# Side-chain replacements in a minibinder against methylmalonyl-CoA epimerase

Target, methylmalonyl-CoA epimerase from Mycobacteriaceae (possibly one domain of it): MTMLTVTAPATVDLEDLEQQTVSALADRLRDDHGCELTDSQPRPSEWGNEYQLAPTGRIIVDSHQNTLTVRLRDLAVDAHDLFVAVSSELEQQYDELSTEIG

Starting design, a 79-residue minibinder: SSSEEEDAAWEVWKREGLAERFREFFRELRALVEKYGPRDAEALRREARELLRRYLGGIPHYEVFRRLTERRVRKAAAA

Predicted starting complex, target first:
């Protein structure tokens, strides 16, 4: 399962980073795949904050210290290509951000 | 994926408008994880339980939320 890991300097507010990351993903899913967030509020789960998509799918974000981990569930999209695009966007918005796709 | 019980709880929490209370709780929980982490798992567990009661005591389906929190804490304590 493909996962995006975003590590930020301590000066970056992780809540802001999570919102920017989810927004970047959601915009691309809406524009390129016809999926959009049904609710701006994440559903709590044991795996992290779950953002529901319509007609299907979820974005799951877990945070620890200065790091976010992002996973996609129940979507028929190429997660790697999507994460590459989002990583590029985030790296343009934040100085010294490190991303890994695995 | 979620259990049927967790799905039902989520629908109630959404209807009750608990999003801001959850956000505040998780902000504080993240701070506890940073403070104690895997180095003091017992303190993390204890403090997280107290935080849960203070912030979210009395919410509907409290035990469902408590179990979710304990699983997150267990993961954080093992990292």

The site centres on target residues Gln41 to Asn49, a stretch of strand and loop that includes Arg43, Pro44 and Glu46. Target Glu15, in a helix, and Asp62 to Gln65 lie at its margins. The binder faces this surface with helices 1, 2 and 4.

All structures and binding effects described here are computed, not measured. Each mutant is made from, and compared with, the best design so far, called the incumbent.

## F26L

F26L, in binder helix 2, is predicted to impair binding. Phe26 rests against target Pro44, whereas the leucine mutant cannot be placed reliably on the target. Aromatic rings pair well with proline, and the smaller, branched leucine probably covers it less effectively. Phe26 stays.

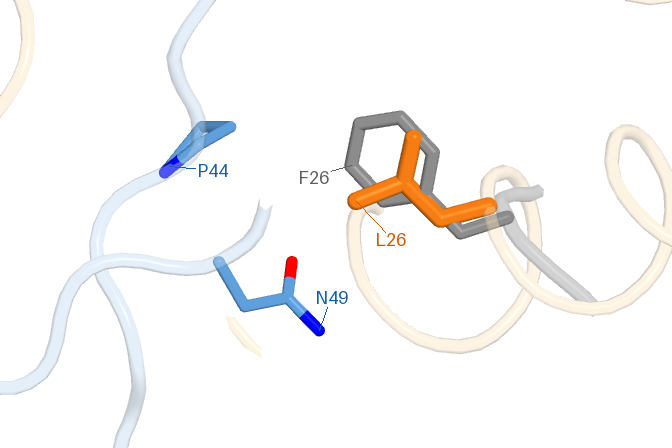
F26L laid onto the earlier pose near target Pro44 and Asn49, with the old side chain gray, the new one orange and target residues blue. Dashes in these pictures mark polar contacts in a single prediction; the text follows the consensus of the predictions, so the two can differ.

## R27A

With R27A, also in helix 2, predicted affinity falls. Binder Arg27 forms a salt bridge with target Glu15, and the alanine mutant has no dependable pose. A methyl group offers neither charge nor reach, which may account for the result. The replacement is dropped.

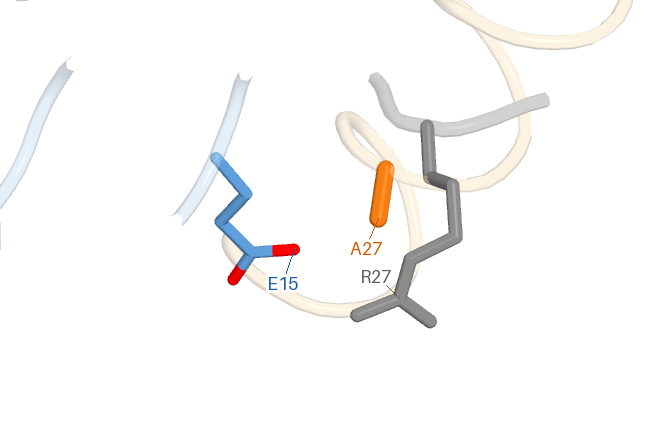
R27A beside target Glu15.

## S2P and R27K

Together, S2P and R27K are predicted to be tolerated, with little change in affinity. Binder position 2, at the start of helix 1, makes no lasting target contact as serine or proline. Lys27 only grazes target Glu15, where arginine makes a salt bridge. Set beside R27A, this suggests that a long, positive side chain may suffice without a close ion pair, although the proline could contribute. The incumbent is unchanged.

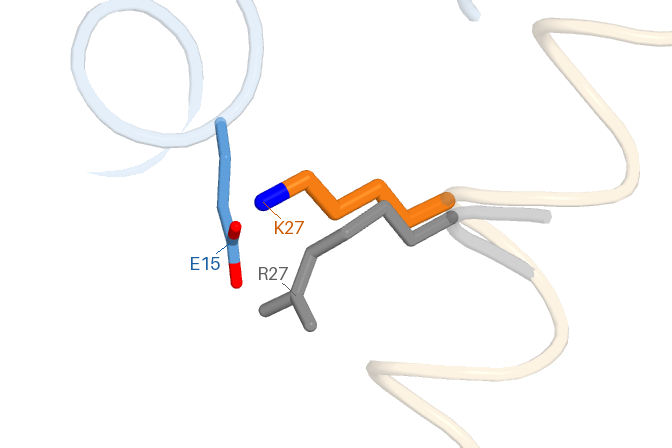
R27K beside target Glu15.

## W10Q

The W10Q mutant is predicted to bind more weakly. From binder helix 1, Trp10 lies across target Pro42, Arg43 and Pro44. Its broad indole suits the proline rings and the long arginine side chain between them. Narrow, polar glutamine probably cannot supply that surface, and its complex is poorly defined. Trp10 is retained.

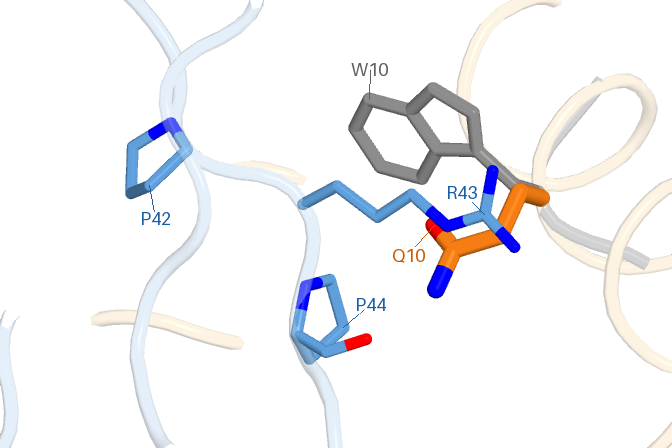
W10Q laid onto the earlier pose, with target Pro42, Arg43 and Pro44.

## E6W

E6W, in helix 1, is expected to reduce affinity. Binder Glu6 only brushes target Arg43, yet the tryptophan mutant finds no convincing placement. Losing a negative charge near that arginine may matter, as may the added bulk, but so light a contact does not settle the cause. Glu6 stays.

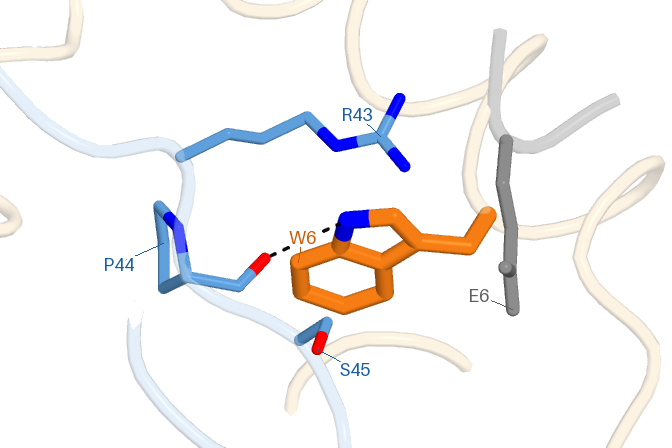
E6W with target Arg43, Pro44 and Ser45.

## F65L

Predicted affinity falls with F65L, in helix 4. Binder Phe65 makes only glancing contact with target Pro44, and the leucine mutant's pose is uncertain. The direct contact explains little, though the ring may support neighbouring binder side chains. The replacement is not kept.

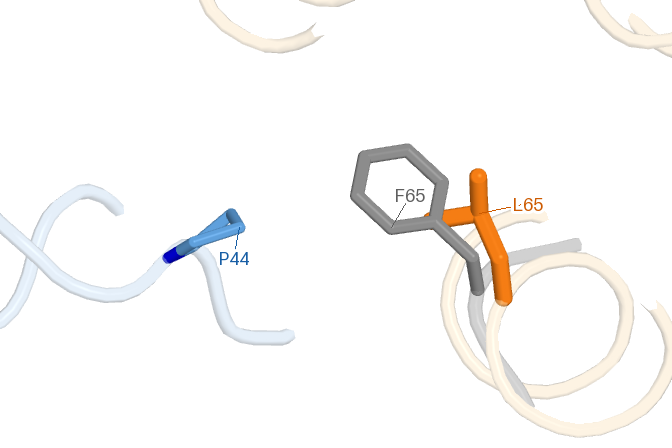
F65L near target Pro44.

## S1V and R72K

The combination of S1V and R72K is predicted to be damaging. Binder Ser1, at the chain's tip, has no persistent target contact. Arg72, in helix 4, hydrogen-bonds to the backbone of target Ser45 and Gly48 and to Asn49, and lies against Glu46 and Gly48. The mutant yields no trustworthy complex. Lysine keeps the charge but lacks the flat guanidinium group that can serve several acceptors at once. That is a plausible cause, although the replacements are not separated, and neither is kept.

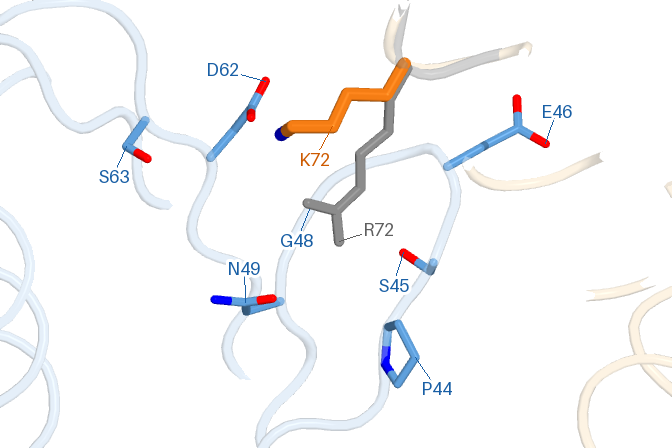
R72K laid onto the earlier pose, with target residues including Ser45, Glu46, Gly48 and Asn49.

## L68M

L68M, in helix 4, is predicted to improve binding. Binder Leu68 touches target Ser45, while Met68 reaches both Ser45 and Pro44. Binder Lys75 also gains packing and a salt bridge with target Glu46. The unbranched, flexible methionine probably follows this surface more closely while remaining nonpolar. This mutant becomes the incumbent.

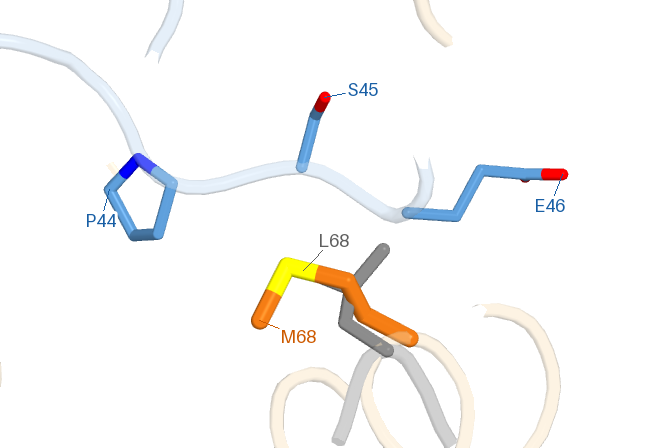
L68M with target Pro44, Ser45 and Glu46.

## M68W and R72Q

When M68W and R72Q are made together in helix 4, predicted affinity falls sharply. In the incumbent, Met68 covers target Pro44 and Ser45. Arg72 hydrogen-bonds to the Ser45 backbone, leans on Glu46 and Gly48, and now forms a salt bridge with target Asp62. The mutant has no reliable pose. Tryptophan may crowd the surface, and neutral glutamine cannot keep the salt bridge, so either could be responsible. Both are discarded.

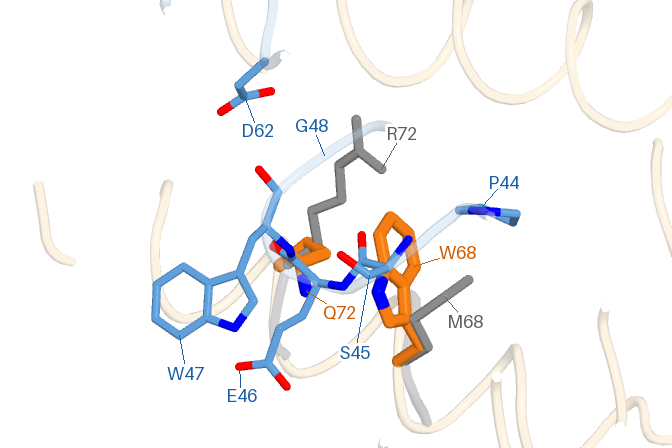
M68W and R72Q laid onto the earlier pose, with target Pro44 to Gly48 and Asp62.

## F22E

F22E, in helix 2, is predicted to be highly damaging. Binder Phe22 is another of the aromatic residues around target Pro44, and without it the complex is ill defined. Glutamate removes the ring and puts a charge in a nonpolar setting, where shedding water is probably costly. Phe22 remains.

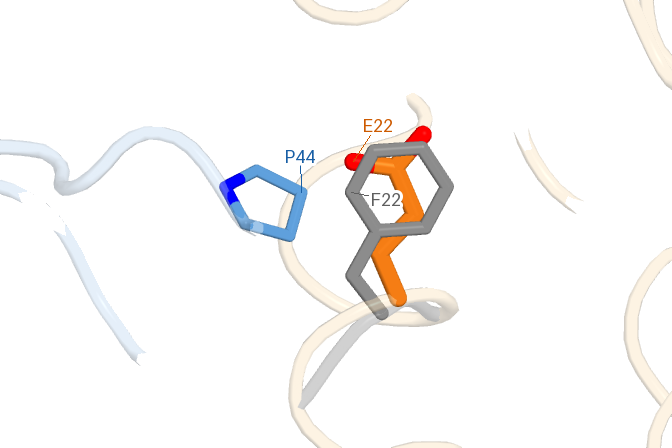
F22E laid onto the earlier pose beside target Pro44.

## M68H

The M68H mutant is predicted to bind far more weakly. Binder Met68 sits against target Pro44 and Ser45, but no credible arrangement emerges with histidine. A rigid, polar ring seems to fit poorly where both leucine and methionine are accommodated. This also shows that a ring at position 68 can be unfavourable with Arg72 intact. Met68 is retained.

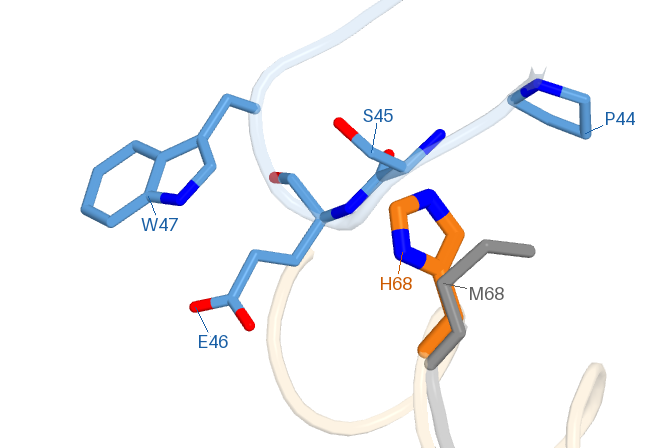
M68H laid onto the earlier pose, with target Pro44, Ser45, Glu46 and Trp47.

## I59L

I59L, in a binder loop, is expected to enhance affinity. Neither side chain holds a steady contact with the target, but the pose shifts. Binder Arg23 gains packing on target Gln41 and a hydrogen bond to the Pro42 backbone, while binder Glu6 moves near the like-charged target Glu46. Binder Trp10 loses contact with target Pro42, Met68 leaves Pro44, and Arg72 gives up its bond to the Ser45 backbone.

These mixed changes do not clearly explain the outcome. Moving the side-chain branch point may alter how the loop positions the helices. The mutant is the new incumbent.

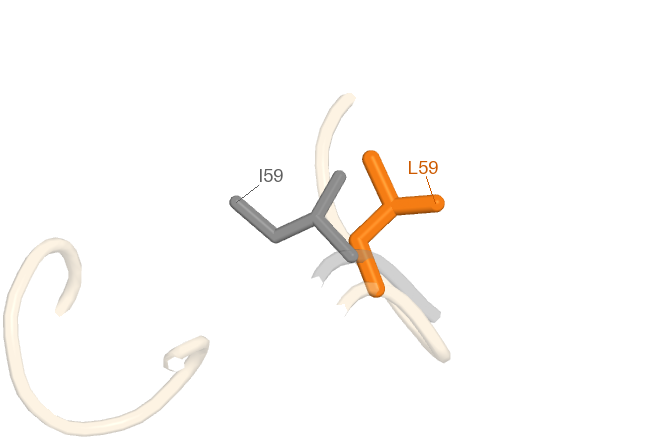
I59L with the old binder laid onto the new pose and no target residue close enough to draw.

## F26Y

F26Y is predicted to impair binding. Binder Phe26 now contacts target Pro44 and Ser45. Tyr26 keeps these contacts, adds Gly48, and hydrogen-bonds to the backbone of Ser45 and Gly48. Elsewhere, binder Glu6 gains a salt bridge with target Arg43, Arg72 bonds to the Glu46 backbone, and Arg23 loses its packing on Pro42.

The added contacts would suggest the opposite outcome. The new bonds may not repay the cost of burying a hydroxyl. Together with F26L, this points to a preference for a nonpolar ring, and Phe26 stays.

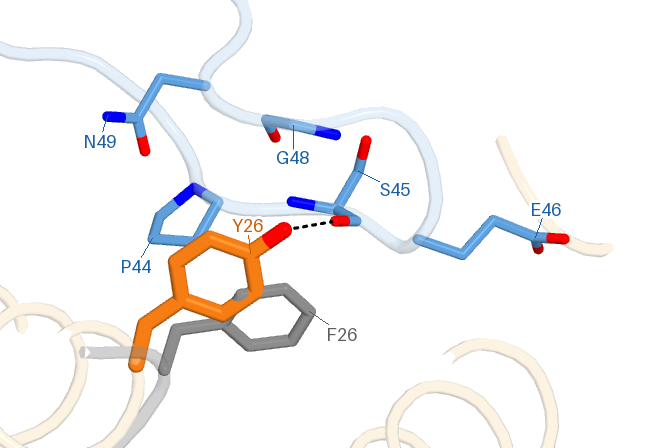
F26Y with target Pro44, Ser45, Glu46, Gly48 and Asn49.

## R71V

R71V, in helix 4, is expected to reduce affinity greatly. Binder Arg71 lies along target Glu46 and forms a salt bridge with it, whereas the valine mutant settles into no clear pose. Valine is short and uncharged, so it probably forfeits both interactions, and it is also less suited to a helix. It is not adopted.

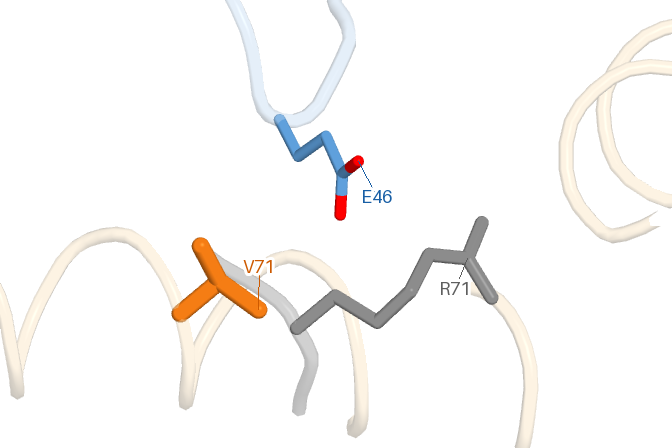
R71V beside target Glu46.

## E6R

Predicted affinity falls steeply with E6R. Binder Glu6 sits close to target Glu46 in the incumbent, so reversing its charge might seem to relieve a repulsion, yet the mutant cannot be positioned with confidence. That contact does not explain the result. Arginine may instead be repelled by target Arg43, and, like tryptophan earlier, it replaces an acid with a larger side chain. Glu6 is kept.

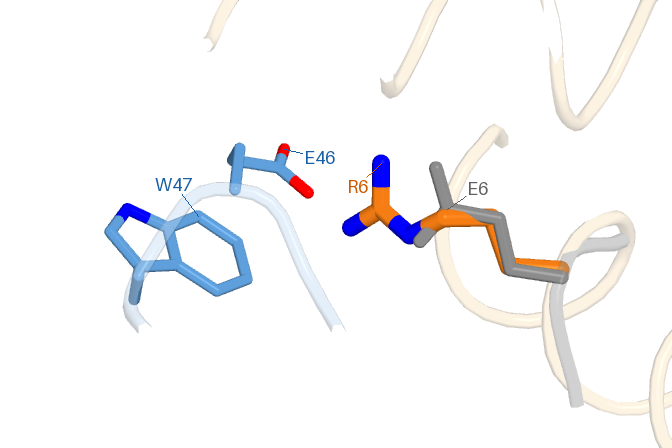
E6R near target Glu46 and Trp47.

## S3H and F22L

The mutant carrying S3H and F22L is predicted to bind much more weakly. In helix 1, His3 reaches target Arg58, whereas Ser3 has no stable contact. Leu22 still touches target Pro44, as Phe22 does. Binder Glu6 and Lys14 gain salt bridges with target Arg43 and Asp39, respectively, and Phe26 meets Glu46. However, binder Arg23 loses its packing on target Gln41 and Pro42 and its bond to the Pro42 backbone.

Removing the ring at position 22 may loosen the fit of helix 2, which would agree with F22E, but the histidine cannot be ruled out. Neither replacement is carried forward.

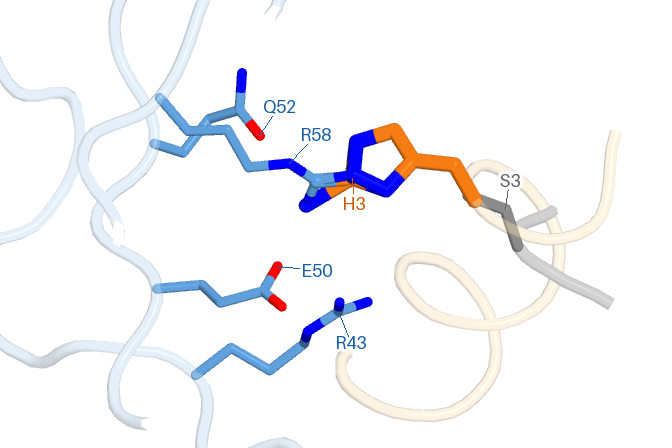
S3H with target Arg43, Glu50, Gln52 and Arg58.

## R71H

R71H is predicted to impair binding severely. In place of the packing and salt bridge between binder Arg71 and target Glu46, the mutant offers no well-defined interface. Histidine is polar, but shorter than arginine and mostly neutral. Its resemblance in outcome to valine suggests that this position needs reach and positive charge. Arg71 stays.

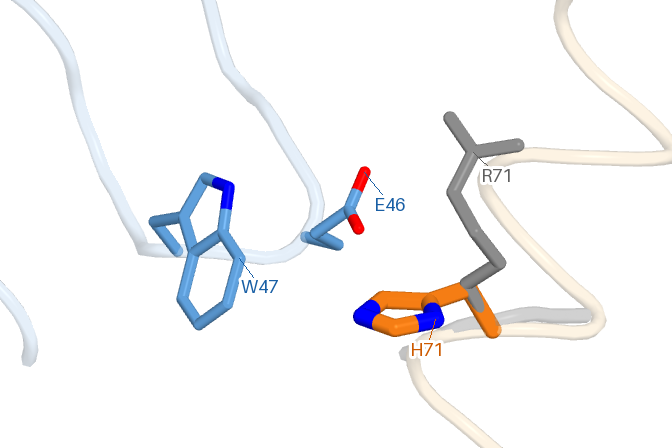
R71H laid onto the earlier pose, with target Glu46 and Trp47.

## R23Q and K75R

R23Q, in helix 2, and K75R, in helix 4, are together predicted to be advantageous. Binder Gln23 preserves the arginine's packing on target Gln41 and Pro44 and its bond to the Pro42 backbone, though it no longer packs against Pro42. Arg75 rests on target Trp47, as Lys75 does by this stage, and adds a hydrogen bond to the Glu46 backbone. Binder Glu6 leaves target Glu46 to pack and form a salt bridge with Arg43. Binder Trp10 regains Pro42, while Phe26 loses Ser45.

Glutamine may supply the backbone bond without placing a positive charge near target Arg43, and arginine offers more hydrogen-bond donors than lysine. Their separate contributions are unknown, and both pass into the incumbent.

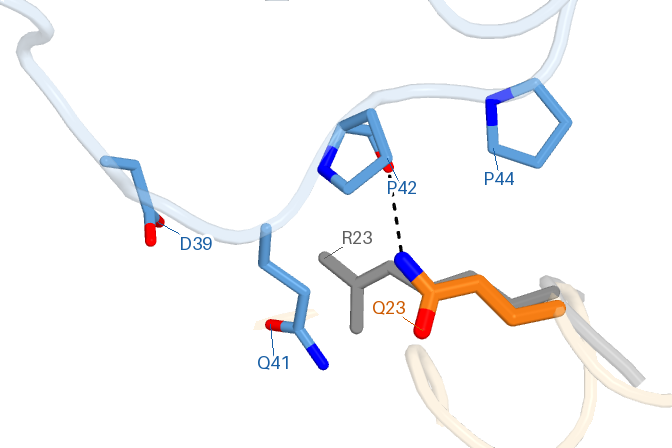
R23Q with target Asp39, Gln41, Pro42 and Pro44.

## Q23M and R30M

Combining Q23M and R30M in helix 2 is expected to reduce affinity substantially. Binder Gln23 contacts target Gln41 and Pro44 and bonds to the Pro42 backbone, while Arg30 now hydrogen-bonds to target Ser63. The mutant's placement is unresolved. Methionine has comparable length but cannot donate either side-chain hydrogen bond, so the loss of one or both may be responsible. The incumbent stands.

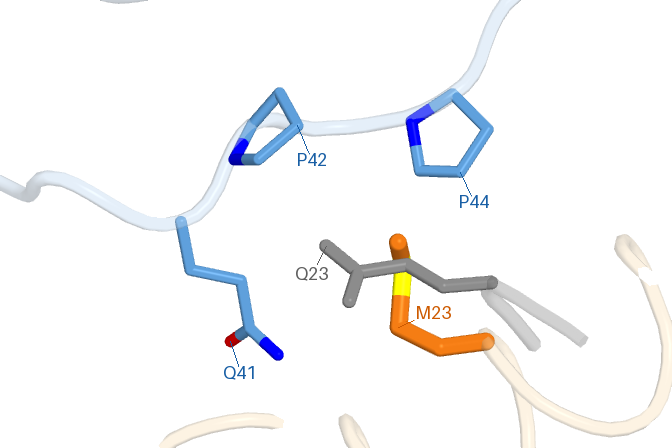
Q23M with target Gln41, Pro42 and Pro44.

## The final design

The best design carries L68M, I59L, R23Q and K75R. It is predicted to bind far more tightly than the starting design, and its interface is modelled with confidence.

Final sequence: SSSEEEDAAWEVWKREGLAERFQEFFRELRALVEKYGPRDAEALRREARELLRRYLGGLPHYEVFRRMTERRVRRAAAA

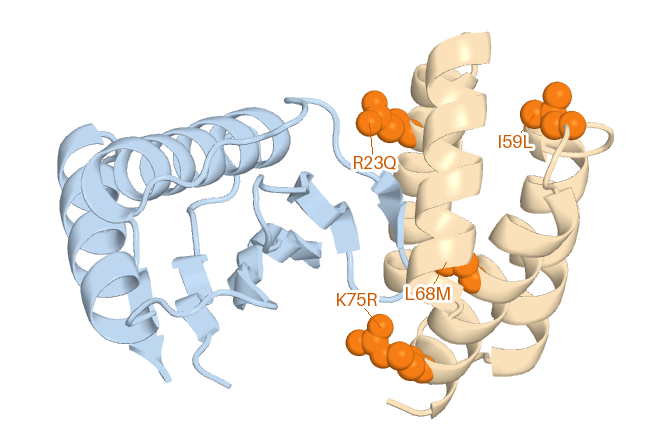
The whole final complex, with the target pale blue, the binder pale orange and side chains that differ from the start shown as orange spheres.

## What this target wants from a binder

The predictions favor aromatic cover for target Pro42 to Pro44, supplied by binder Trp10, Phe22 and Phe26. Phenylalanine is also preferred to leucine at position 65. Beside target Ser45 and Glu46, position 68 does best with flexible, nonpolar methionine.

Around target Glu46, Trp47 and Asp62, they favor long, positive side chains. Binder Arg71 has the clearest support, while the evidence for Arg72 and Arg75 comes from paired replacements. Target Arg43 is met by acidic binder residues at positions 6 and 7, and target Glu15 by a basic residue at position 27. The final model also has hydrogen-bond donors at binder positions 23 and 30, serving the target's Pro42 backbone and Ser63. Leucine is favored over isoleucine at position 59, although it lies away from the interface.

The changes to avoid, by these predictions, are smaller or more polar side chains in the aromatic cluster, histidine at position 68, short or neutral residues at 71, alanine at 27, and bulky or positive residues at 6. Extra hydrogen bonds alone do not ensure higher predicted affinity, as tyrosine at position 26 shows.